# Side-chain changes in a minibinder against lumazine synthase

## The starting design

The target is 6,7-dimethyl-8-ribityllumazine synthase from Alphaproteobacteria, an enzyme of riboflavin biosynthesis.

Target sequence: MEKKILIINANYYQDISDRLVAGATNYLKENGIDYKVINVPGALEISSAINSIISNNTLNDNDIGFIAIGCVVRGETSHYDIVANESAAGLTQLSISKNIIVTNSILTVENKQQALDRSLDDTTNKGYHAAYACNLLLDIKNGKF

Starting binder sequence: SNFWADIYDPNLSRRENIRRLFEALKEEGAEEFAERVAEVLAEQLGDEDDAEWVEKAFEEIFQ

Here is the predicted structure of the unmutated complex.
Amino acid sequence: MEKKILIINANYYQDISDRLVAGATNYLKENGIDYKVINVPGALEISSAINSIISNNTLNDNDIGFIAIGCVVRGETSHYDIVANESAAGLTQLSISKNIIVTNSILTVENKQQALDRSLDDTTNKGYHAAYACNLLLDIKNGKF
Amino acid sequence: SNFWADIYDPNLSRRENIRRLFEALKEEGAEEFAERVAEVLAEQLGDEDDAEWVEKAFEEIFQ
């Protein structure tokens, strides 16, 4: 089995996260890449979910990649600054300490309209681009270029 | 095998490791691929100073 990408979807803002997941899966389908969507309640849970998956599996990590999806909106998300910063820091720590490909499509926005604008049904969709990035970074890891 | 593992040095900064990646890709003749990598890294780092640095490093190595 070649590449497999696990989409870790924080679906607190389900209308936005559904759009981002669709963008990511559109890219993956276009490129024949196997994937699975795993839902978590919020952005803070993404890094711990990834760590649990890695710890509980004997995966060949050269072919496994992760896409982090979510949305954090200022004024609607309690402790916005903490959630935005800690979810990003958790992903960075996983990438560095575990040599794991994780690309980020967690939107951190001032209002819901910004999130809608970044989750359009086209290639500007941030989920689509995160899948593209994940695929590219897996190619680096495996020397496929 | 793991191409990145042969390049990455944990004693060096993130920026120095990215430069080493671009240099290795240049030695492989993979300029088009490296350009796409530069675009992806610039977006994924999330910091405008790092993004600008990545773009400059690509230009310095591949011009």
């Amino acid at each position: 089995m070649e590449k497999k990408i696990l989409i870790i979807n924080a679906n607190y803002y389900q209308d936005i996260s559904d759009r981002l997941v669709a963008g990511a899966t559109n890219y993956l389908k276009e490129n024949g890449i196997d994937y699975k969507v795993i839902n978590v309640p919020g952005a803070l849970e993404i890094s711990s979910a990834i760590n649990s998956i890695i710890s509980n599996n004997t995966l060949n990590d050269n072919d496994i990649g992760f896409i982090a999806i979510g949305c954090v909106v200022r004024g609607e998300t309690s402790h916005y600054d903490i959630v935005a910063n800690e979810s990003a820091a958790g992903l960075t720590q996983l990438s560095i300490s575990k040599n794991i490909i994780v690309t980020n499509s967690i939107l951190t926005v001032e209002n819901k309209q910004q999130a809608l604008d970044r989750s359009l049904d086209d290639t500007t969709n941030k989920g689509y681009h995160a899948a593209y990035a994940c695929n590219l970074l897996l190619d680096i890891k495996n020397g496929k270029f | 095998s793991n191409f990145w593992a042969d390049i990455y040095d944990p004693n060096l900064s993130r920026r120095e490791n990215i430069r080493r990646l671009f240099e290795a890709l240049k030695e492989e003749g993979a300029e088009e691929f490296a350009e796409r990598v530069a675009e992806v890294l610039a977006e994924q780092l999330g910091d405008e100073d790092d993004a600008e640095w990545v773009e400059k490093a690509f230009e310095e190595i591949f011009q």

The 63-residue binder lays its helix 3 along the target's C-terminal helix. Binder F33, R36, V37 and V40 cover a largely nonpolar surface that includes target Y132, L136 and I140, while binder E43 and Q44 make polar contacts at one end. At the other end, binder F3, L25, E28, A30 and F33 gather around target F145.

All structures and effects on binding described here are computed, and none has been tested by experiment. Each design changes the parent, meaning the best binder so far, and is compared with it.

## Helices 2 and 3

The first design combines L21F, F33M and R36I. In the parent, L21 touches target I140, F33 lies against target L136, D139, I140 and F145, and R36 meets target L136. Bearing these substitutions, the binder is predicted to bind far less strongly. It has no reliable placement on the target, so the loss cannot be traced to any one change.

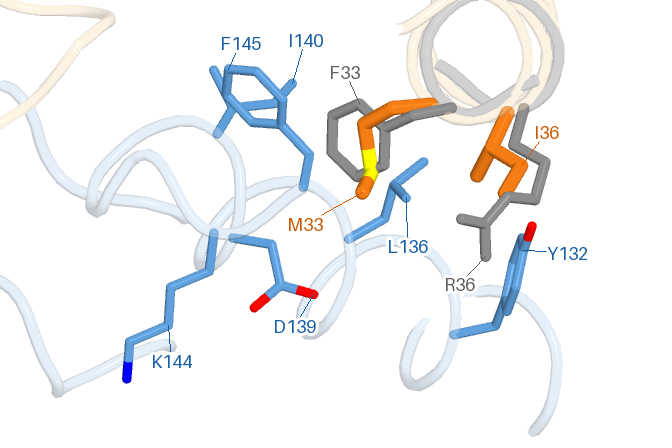
F33M and R36I laid onto the parent's pose near target L136, I140 and F145, with old side chains gray, new ones orange and target residues blue. Each close-up shows one of several predicted models, with close polar atoms joined by dashes; some don't hold up in repeat predictions, and the text doesn't count them.

The next design carries L41F, E43R and Q44D. Binder L41 only grazes target L137, E43 forms a salt bridge with target K126 and a hydrogen bond with H129, and Q44 rests on target T103 while hydrogen-bonding to the N104 backbone. The set is likely detrimental to binding, and its pose is uncertain. Arginine may be repelled by target K126, and aspartate may be too short to replace Q44, but neither effect is isolated.

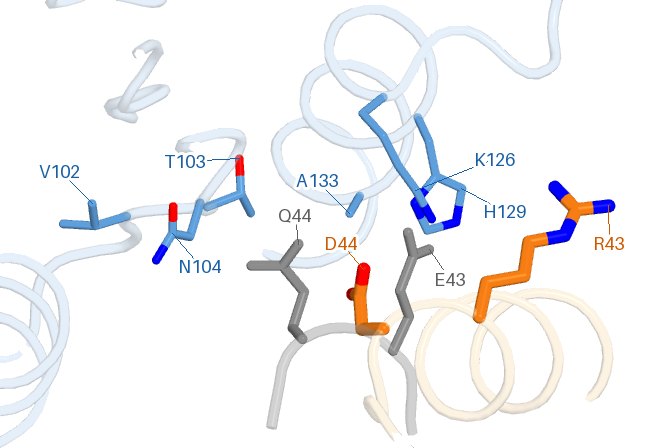
Q44D and E43R beside target T103, N104, K126 and H129.

R14F and L25A both alter helix 2, where R14 brushes target T92 and L25 presses against target F145. Predicted binding deteriorates sharply, and no dependable pose emerges. Alanine probably leaves a gap beside the target's aromatic ring, although the new phenylalanine may contribute too.

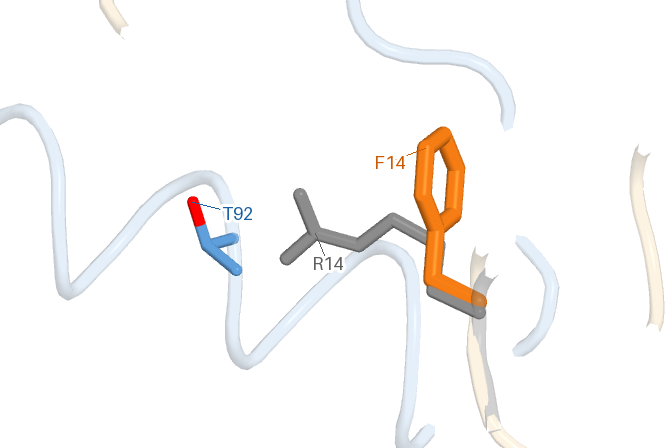
R14F laid onto the parent's pose near target T92.

A30N replaces a loop alanine touching target F145, and E43W replaces the glutamate paired with target K126 and H129. Carrying both, the binder is expected to attach less firmly. Its position is unresolved. Asparagine puts a polar group by a nonpolar ring and tryptophan trades charge for bulk, so either could be responsible.

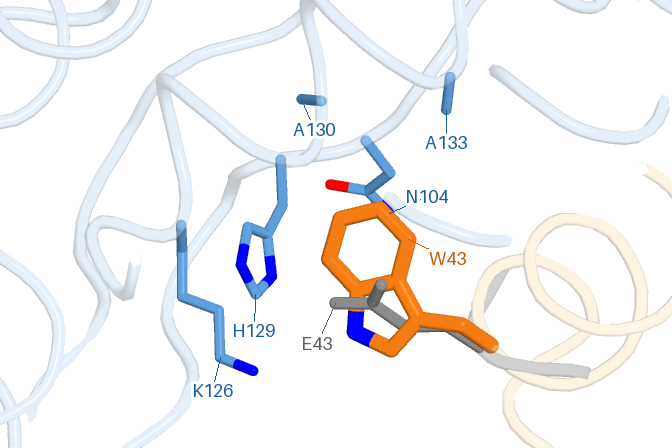
E43W beside target K126, H129 and A133.

L25I and F33Y modestly alter two binder residues that share target F145. If the binder is changed in this way, it is predicted to bind less strongly, and it lacks a trustworthy pose. The site may be sensitive to isoleucine's branching near the backbone or to tyrosine's added hydroxyl.

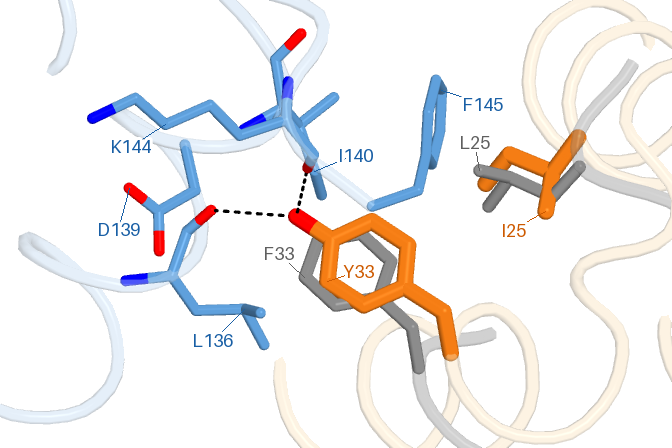
F33Y and L25I near target L136, I140 and F145.

L25S alone replaces the leucine lying against target F145. Should it be adopted, the target is expected to be held far more weakly. The binder no longer settles in a definite position. Together with the alanine and isoleucine designs, this suggests that leucine's size and shape matter here, whether for covering F145 or for supporting the binder's own fold.

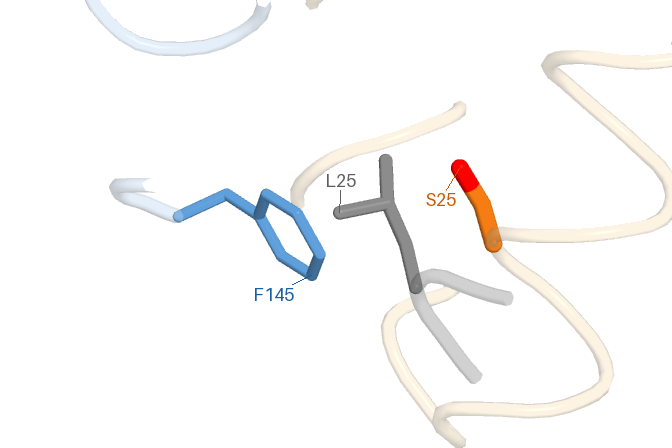
L25S next to target F145.

F33K exchanges the ring that contacts target L136, D139, I140 and F145 for a flexible, charged side chain. Bearing this substitution, the binder is predicted to bind more strongly, and it becomes the parent. K33 still lies along target L136, I140 and F145, but the D139 contact goes, as does that between binder L21 and target I140. Lysine's hydrocarbon stem may cover the patch while its charge stays in water. No new salt bridge appears, and the contacts alone do not explain the gain.

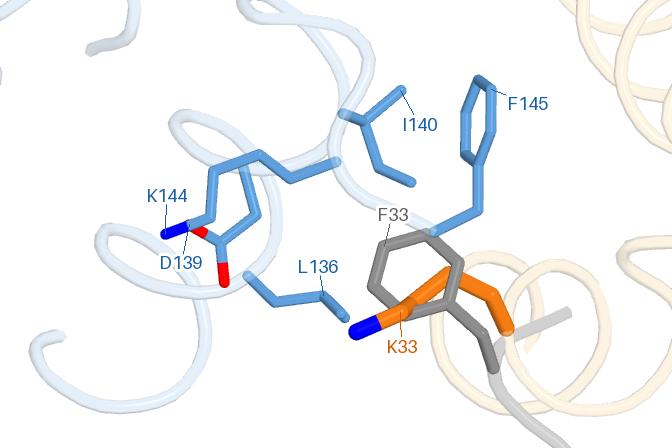
F33K among target L136, D139, I140 and F145.

R36I, now on its own, replaces the arginine resting on target L136. It is likely to be severely detrimental to binding. I36 touches both Y132 and L136 of the target, yet binder A30 loses target F145, V37 loses L136 and V40 loses Y132. The short, branched side chain appears to gain local contact at the expense of how the whole helix sits.

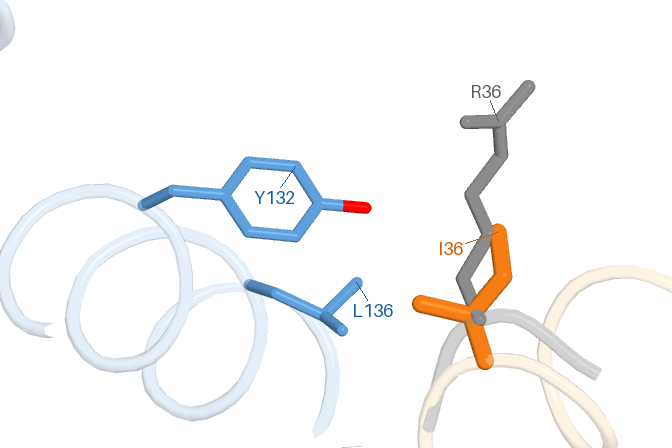
R36I beside target Y132 and L136.

E28F, V37I and E43Q come together in the next design. In the parent, E28 touches target F145, V37 sits on target L136 and I140, and E43 pairs with target K126. Modeled binding deteriorates greatly, with no credible pose. The larger residues at 28 and 37 might crowd the interface, but the design does not separate their effects from the loss of charge at 43.

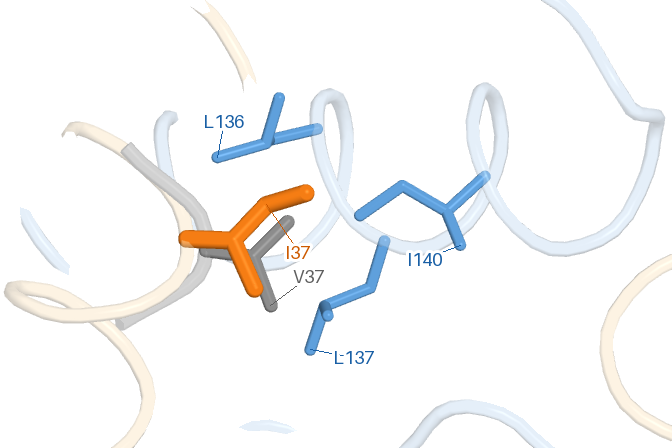
V37I facing target L136, L137 and I140.

## The N-terminal segment and the flanks of the interface

F3L, A30E and E43A affect both ends of the site. Binder F3 nestles against target I140, G143 and F145, with a backbone hydrogen bond to K141, while A30 touches target F145 and E43 pairs with target K126. Carrying these changes, the binder is expected to attach much less firmly, and it cannot be placed with confidence. Losing the ring at 3 and putting a charge beside target F145 are both plausible causes.

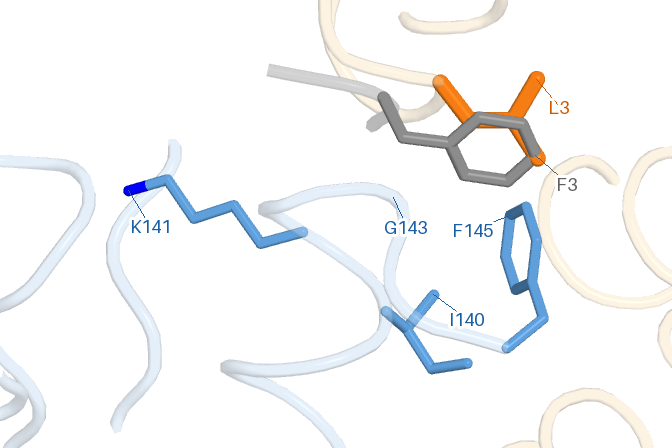
F3L laid onto the parent's pose near target I140, K141, G143 and F145.

K33E, V37I and E43A all fall in helix 3, where K33 and V37 share target L136 and I140 and E43 meets target K126 and H129. If changed in this way, the binder is predicted to bind far less strongly. No convincing pose results. Glutamate at 33 could be repelled by nearby target D139, although both accompanying changes also occur in earlier unfavorable designs.

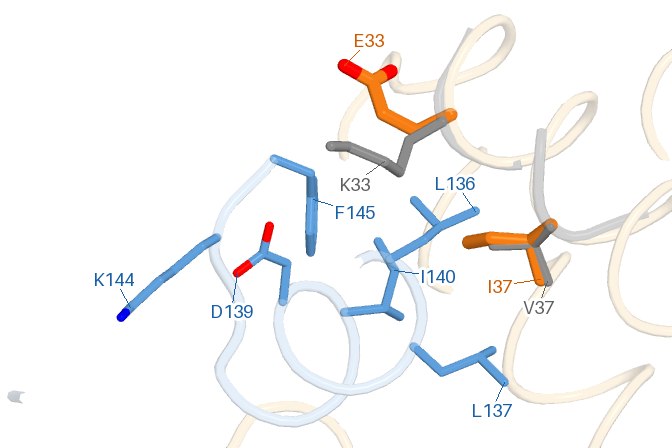
K33E and V37I near target L136, D139, I140 and F145.

The next design carries N2Q, E28D and Q44K. In the parent, N2 hydrogen-bonds to target N62 and touches K141, E28 meets target F145, and Q44 lies on target T103 and N104, bonding to the latter's backbone. Should these changes be adopted, the target is expected to be held much more weakly. The pose is indeterminate. Each change alters the reach of a polar side chain, and lysine also removes the amide at 44, so several contacts may suffer at once.

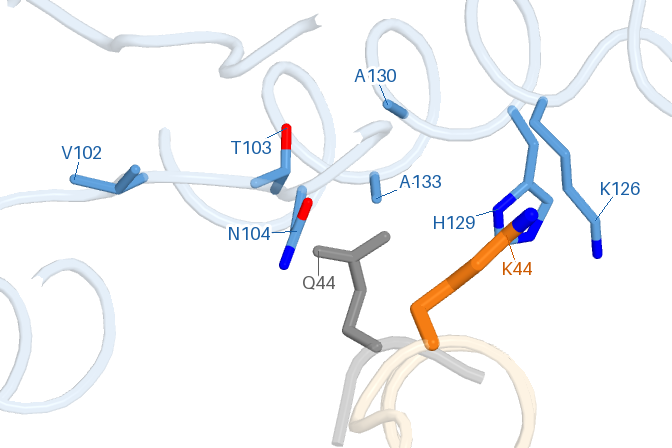
Q44K laid onto the parent's pose near target T103, N104 and K126.

W4L and Y8E remove two aromatic side chains. Binder W4 hydrogen-bonds to target N99 and touches K141, while Y8 rests on target I96 and bonds to its backbone. Bearing both substitutions, the binder is predicted to bind more strongly, and this design becomes the parent. L4 lies against target I140 and K141, and E8 only skims target N99. Binder S1 gains a backbone hydrogen bond to target N62 as N2 loses its own bond there, and F3 now leans on target K141. The smaller residues may let the N-terminus seat better, though neither change can take sole credit.

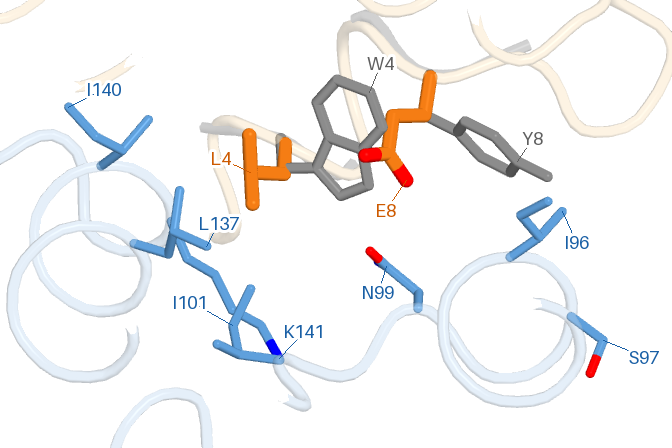
W4L and Y8E near target I96, N99, I140 and K141.

E43Q alone removes the charge from the residue that pairs with target K126 and touches H129. It is likely about neutral for binding, and the parent is kept. Q43 loses the salt bridge but hydrogen-bonds to target H129, which may compensate. The charge thus seems dispensable, pointing to E28F or V37I as the likelier problem in the earlier design containing E43Q.

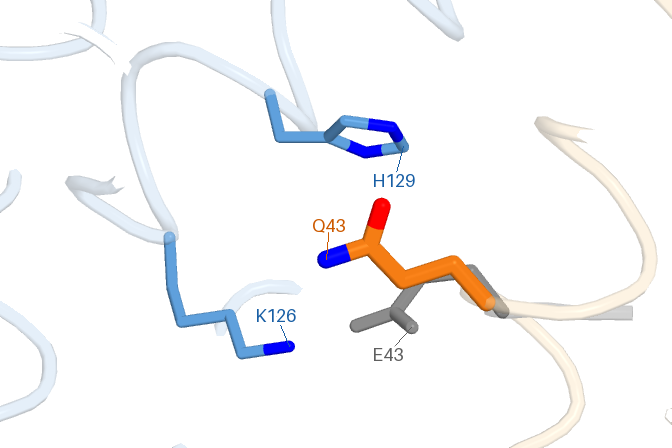
E43Q beside target K126 and H129.

## Around target I140 and F145

L4Y, E28D and K33D replace residues touching target I140 and K141, target F145, and target L136, I140 and F145, respectively. Predicted binding deteriorates, and the binder takes a different pose. Y4 now lies along target Y132, L136, D139 and K144, hydrogen-bonding to N135, D139 and the L136 backbone. D33 bonds to target H129, and D28 has no lasting partner. The short aspartates may be unable to cover target F145, and the new bonds apparently do not make up for the original fit.

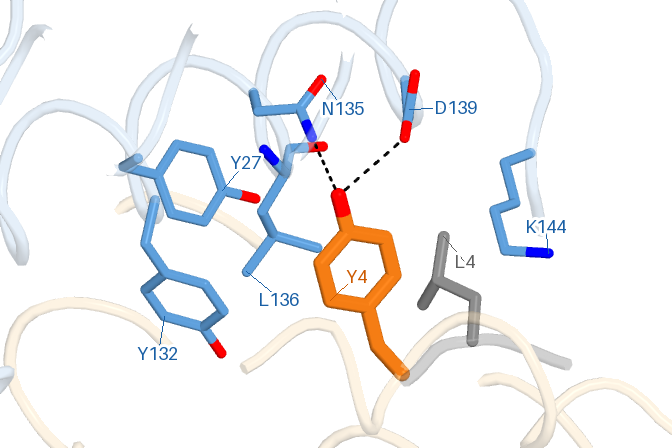
L4Y near target Y132, N135, L136 and D139, with the old binder laid onto the new pose.

F3Y and E28L change two neighbors of target F145, of which F3 also contacts target I140 and K141. Carrying this pair, the binder is expected to attach far less firmly. Its placement is unreliable. The tyrosine hydroxyl may lack a partner, or leucine may suit this edge less well than glutamate.

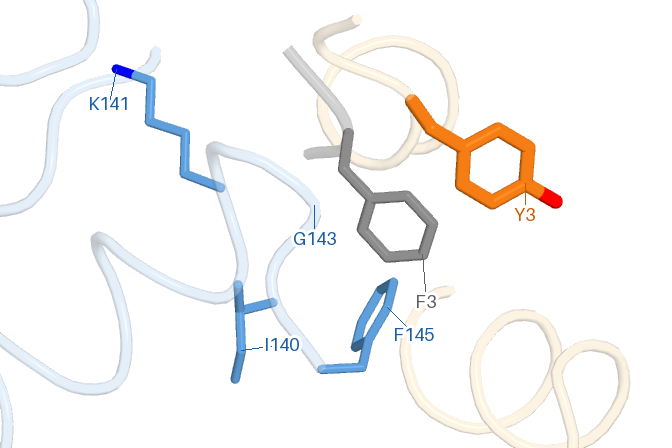
F3Y near target I140, K141, G143 and F145.

D6K changes a residue with no persistent target contact, and K33F restores the original ring over target L136, I140 and F145. If so changed, the binder is predicted to bind less strongly. K6 also stays clear of the target. F33 regains target D139 and binder L21 regains target I140, but binder F3 no longer rests on target K141. The result agrees with the earlier preference for lysine at 33, although D6K may contribute.

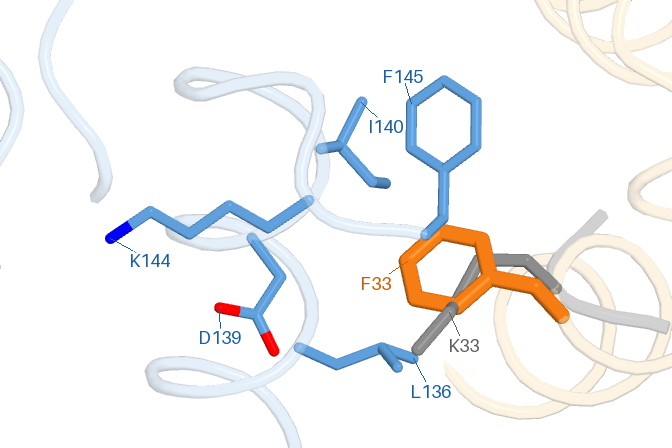
K33F among target L136, D139, I140 and F145.

F3W enlarges the ring against target I140, K141 and F145, and E8Y restores tyrosine where glutamate skims target N99. Should both be adopted, the target is expected to be held more weakly. W3 contacts target I140, G143 and F145 and keeps the backbone bond to K141, while Y8 recovers its contact and hydrogen bond with target I96. These contacts do not account for the loss.

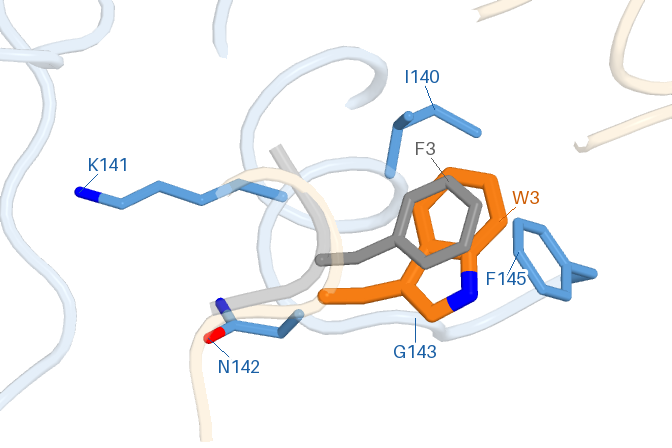
F3W beside target I140, K141, G143 and F145.

F3W is next combined with R36E and E43D. In the parent, F3 sits by target I140, K141 and F145, R36 rests on target L136, and E43 pairs with target K126. Bearing these substitutions, the binder is predicted to bind more strongly, and all three are kept. W3 again reaches target G143. E36 keeps target L136 and hydrogen-bonds to Y132, and D43 retains the salt bridge while bonding to target H129. Binder L4 gives up target I140 but gains a backbone bond to K141, and binder Q44 gains contact with target N104. The added hydrogen bonds may explain the gain, though no change is isolated. Since tryptophan is tolerated here, E8Y is the likelier cause of the preceding loss.

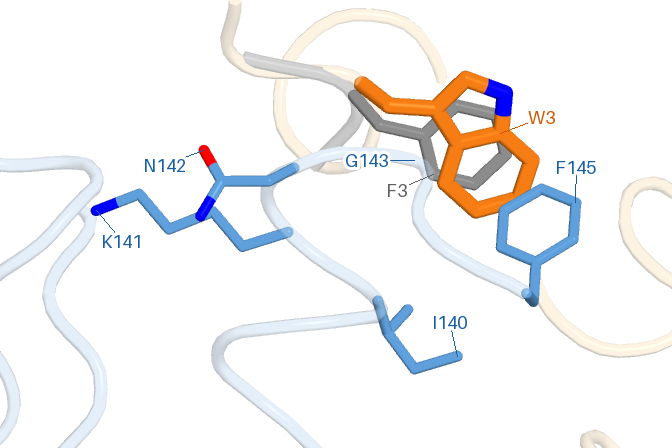
F3W with target I140, K141, N142, G143 and F145.

## The resulting interface

This last design is the best overall, carrying F3W, W4L, Y8E, F33K, R36E and E43D. Its modeled interface is well defined, and it is predicted to bind far more strongly than the starting design.

Final binder sequence: SNWLADIEDPNLSRRENIRRLFEALKEEGAEEKAEEVAEVLADQLGDEDDAEWVEKAFEEIFQ

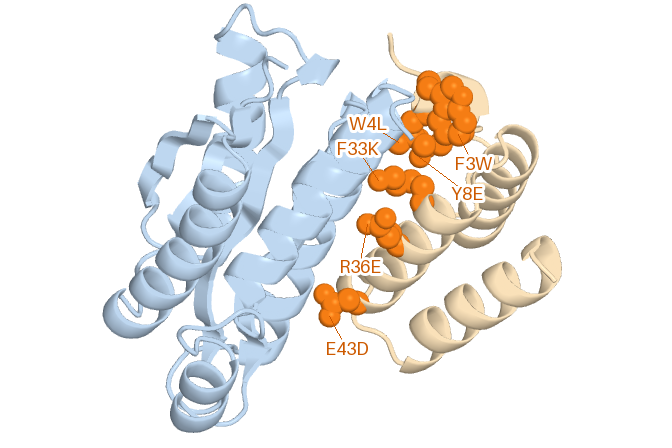
The final complex, with the target pale blue, the binder pale orange and side chains that differ from the start as orange spheres.

The predictions favor a binder that covers target L136, I140 and F145 with well-fitted side chains and makes polar contacts around them. Near target F145, they favor phenylalanine or tryptophan at binder position 3, leucine at 25, and lysine over phenylalanine at 33. Leucine at 4 with glutamate at 8 is preferred to the original aromatic pair, and the backbone of positions 3 and 4 bonds to target K141.

Along helix 3, the favored binder has arginine or glutamate at 36 and a polar residue at 43 that can reach target H129, with or without a salt bridge to K126. It retains V37 and V40 against the target helix, Q44 at the target N104 backbone, and E28 and A30 beside target F145. Of these, V40 is never varied, and the rest are varied only in unfavorable combinations.

The clearest changes to avoid are serine at 25 and isoleucine at 36, each predicted to be very harmful alone. Acidic residues at 33 and tyrosine at 8 are also suspect, on weaker evidence. On this target, extra contact at one position is no guarantee of better predicted binding, especially if it unseats neighboring residues.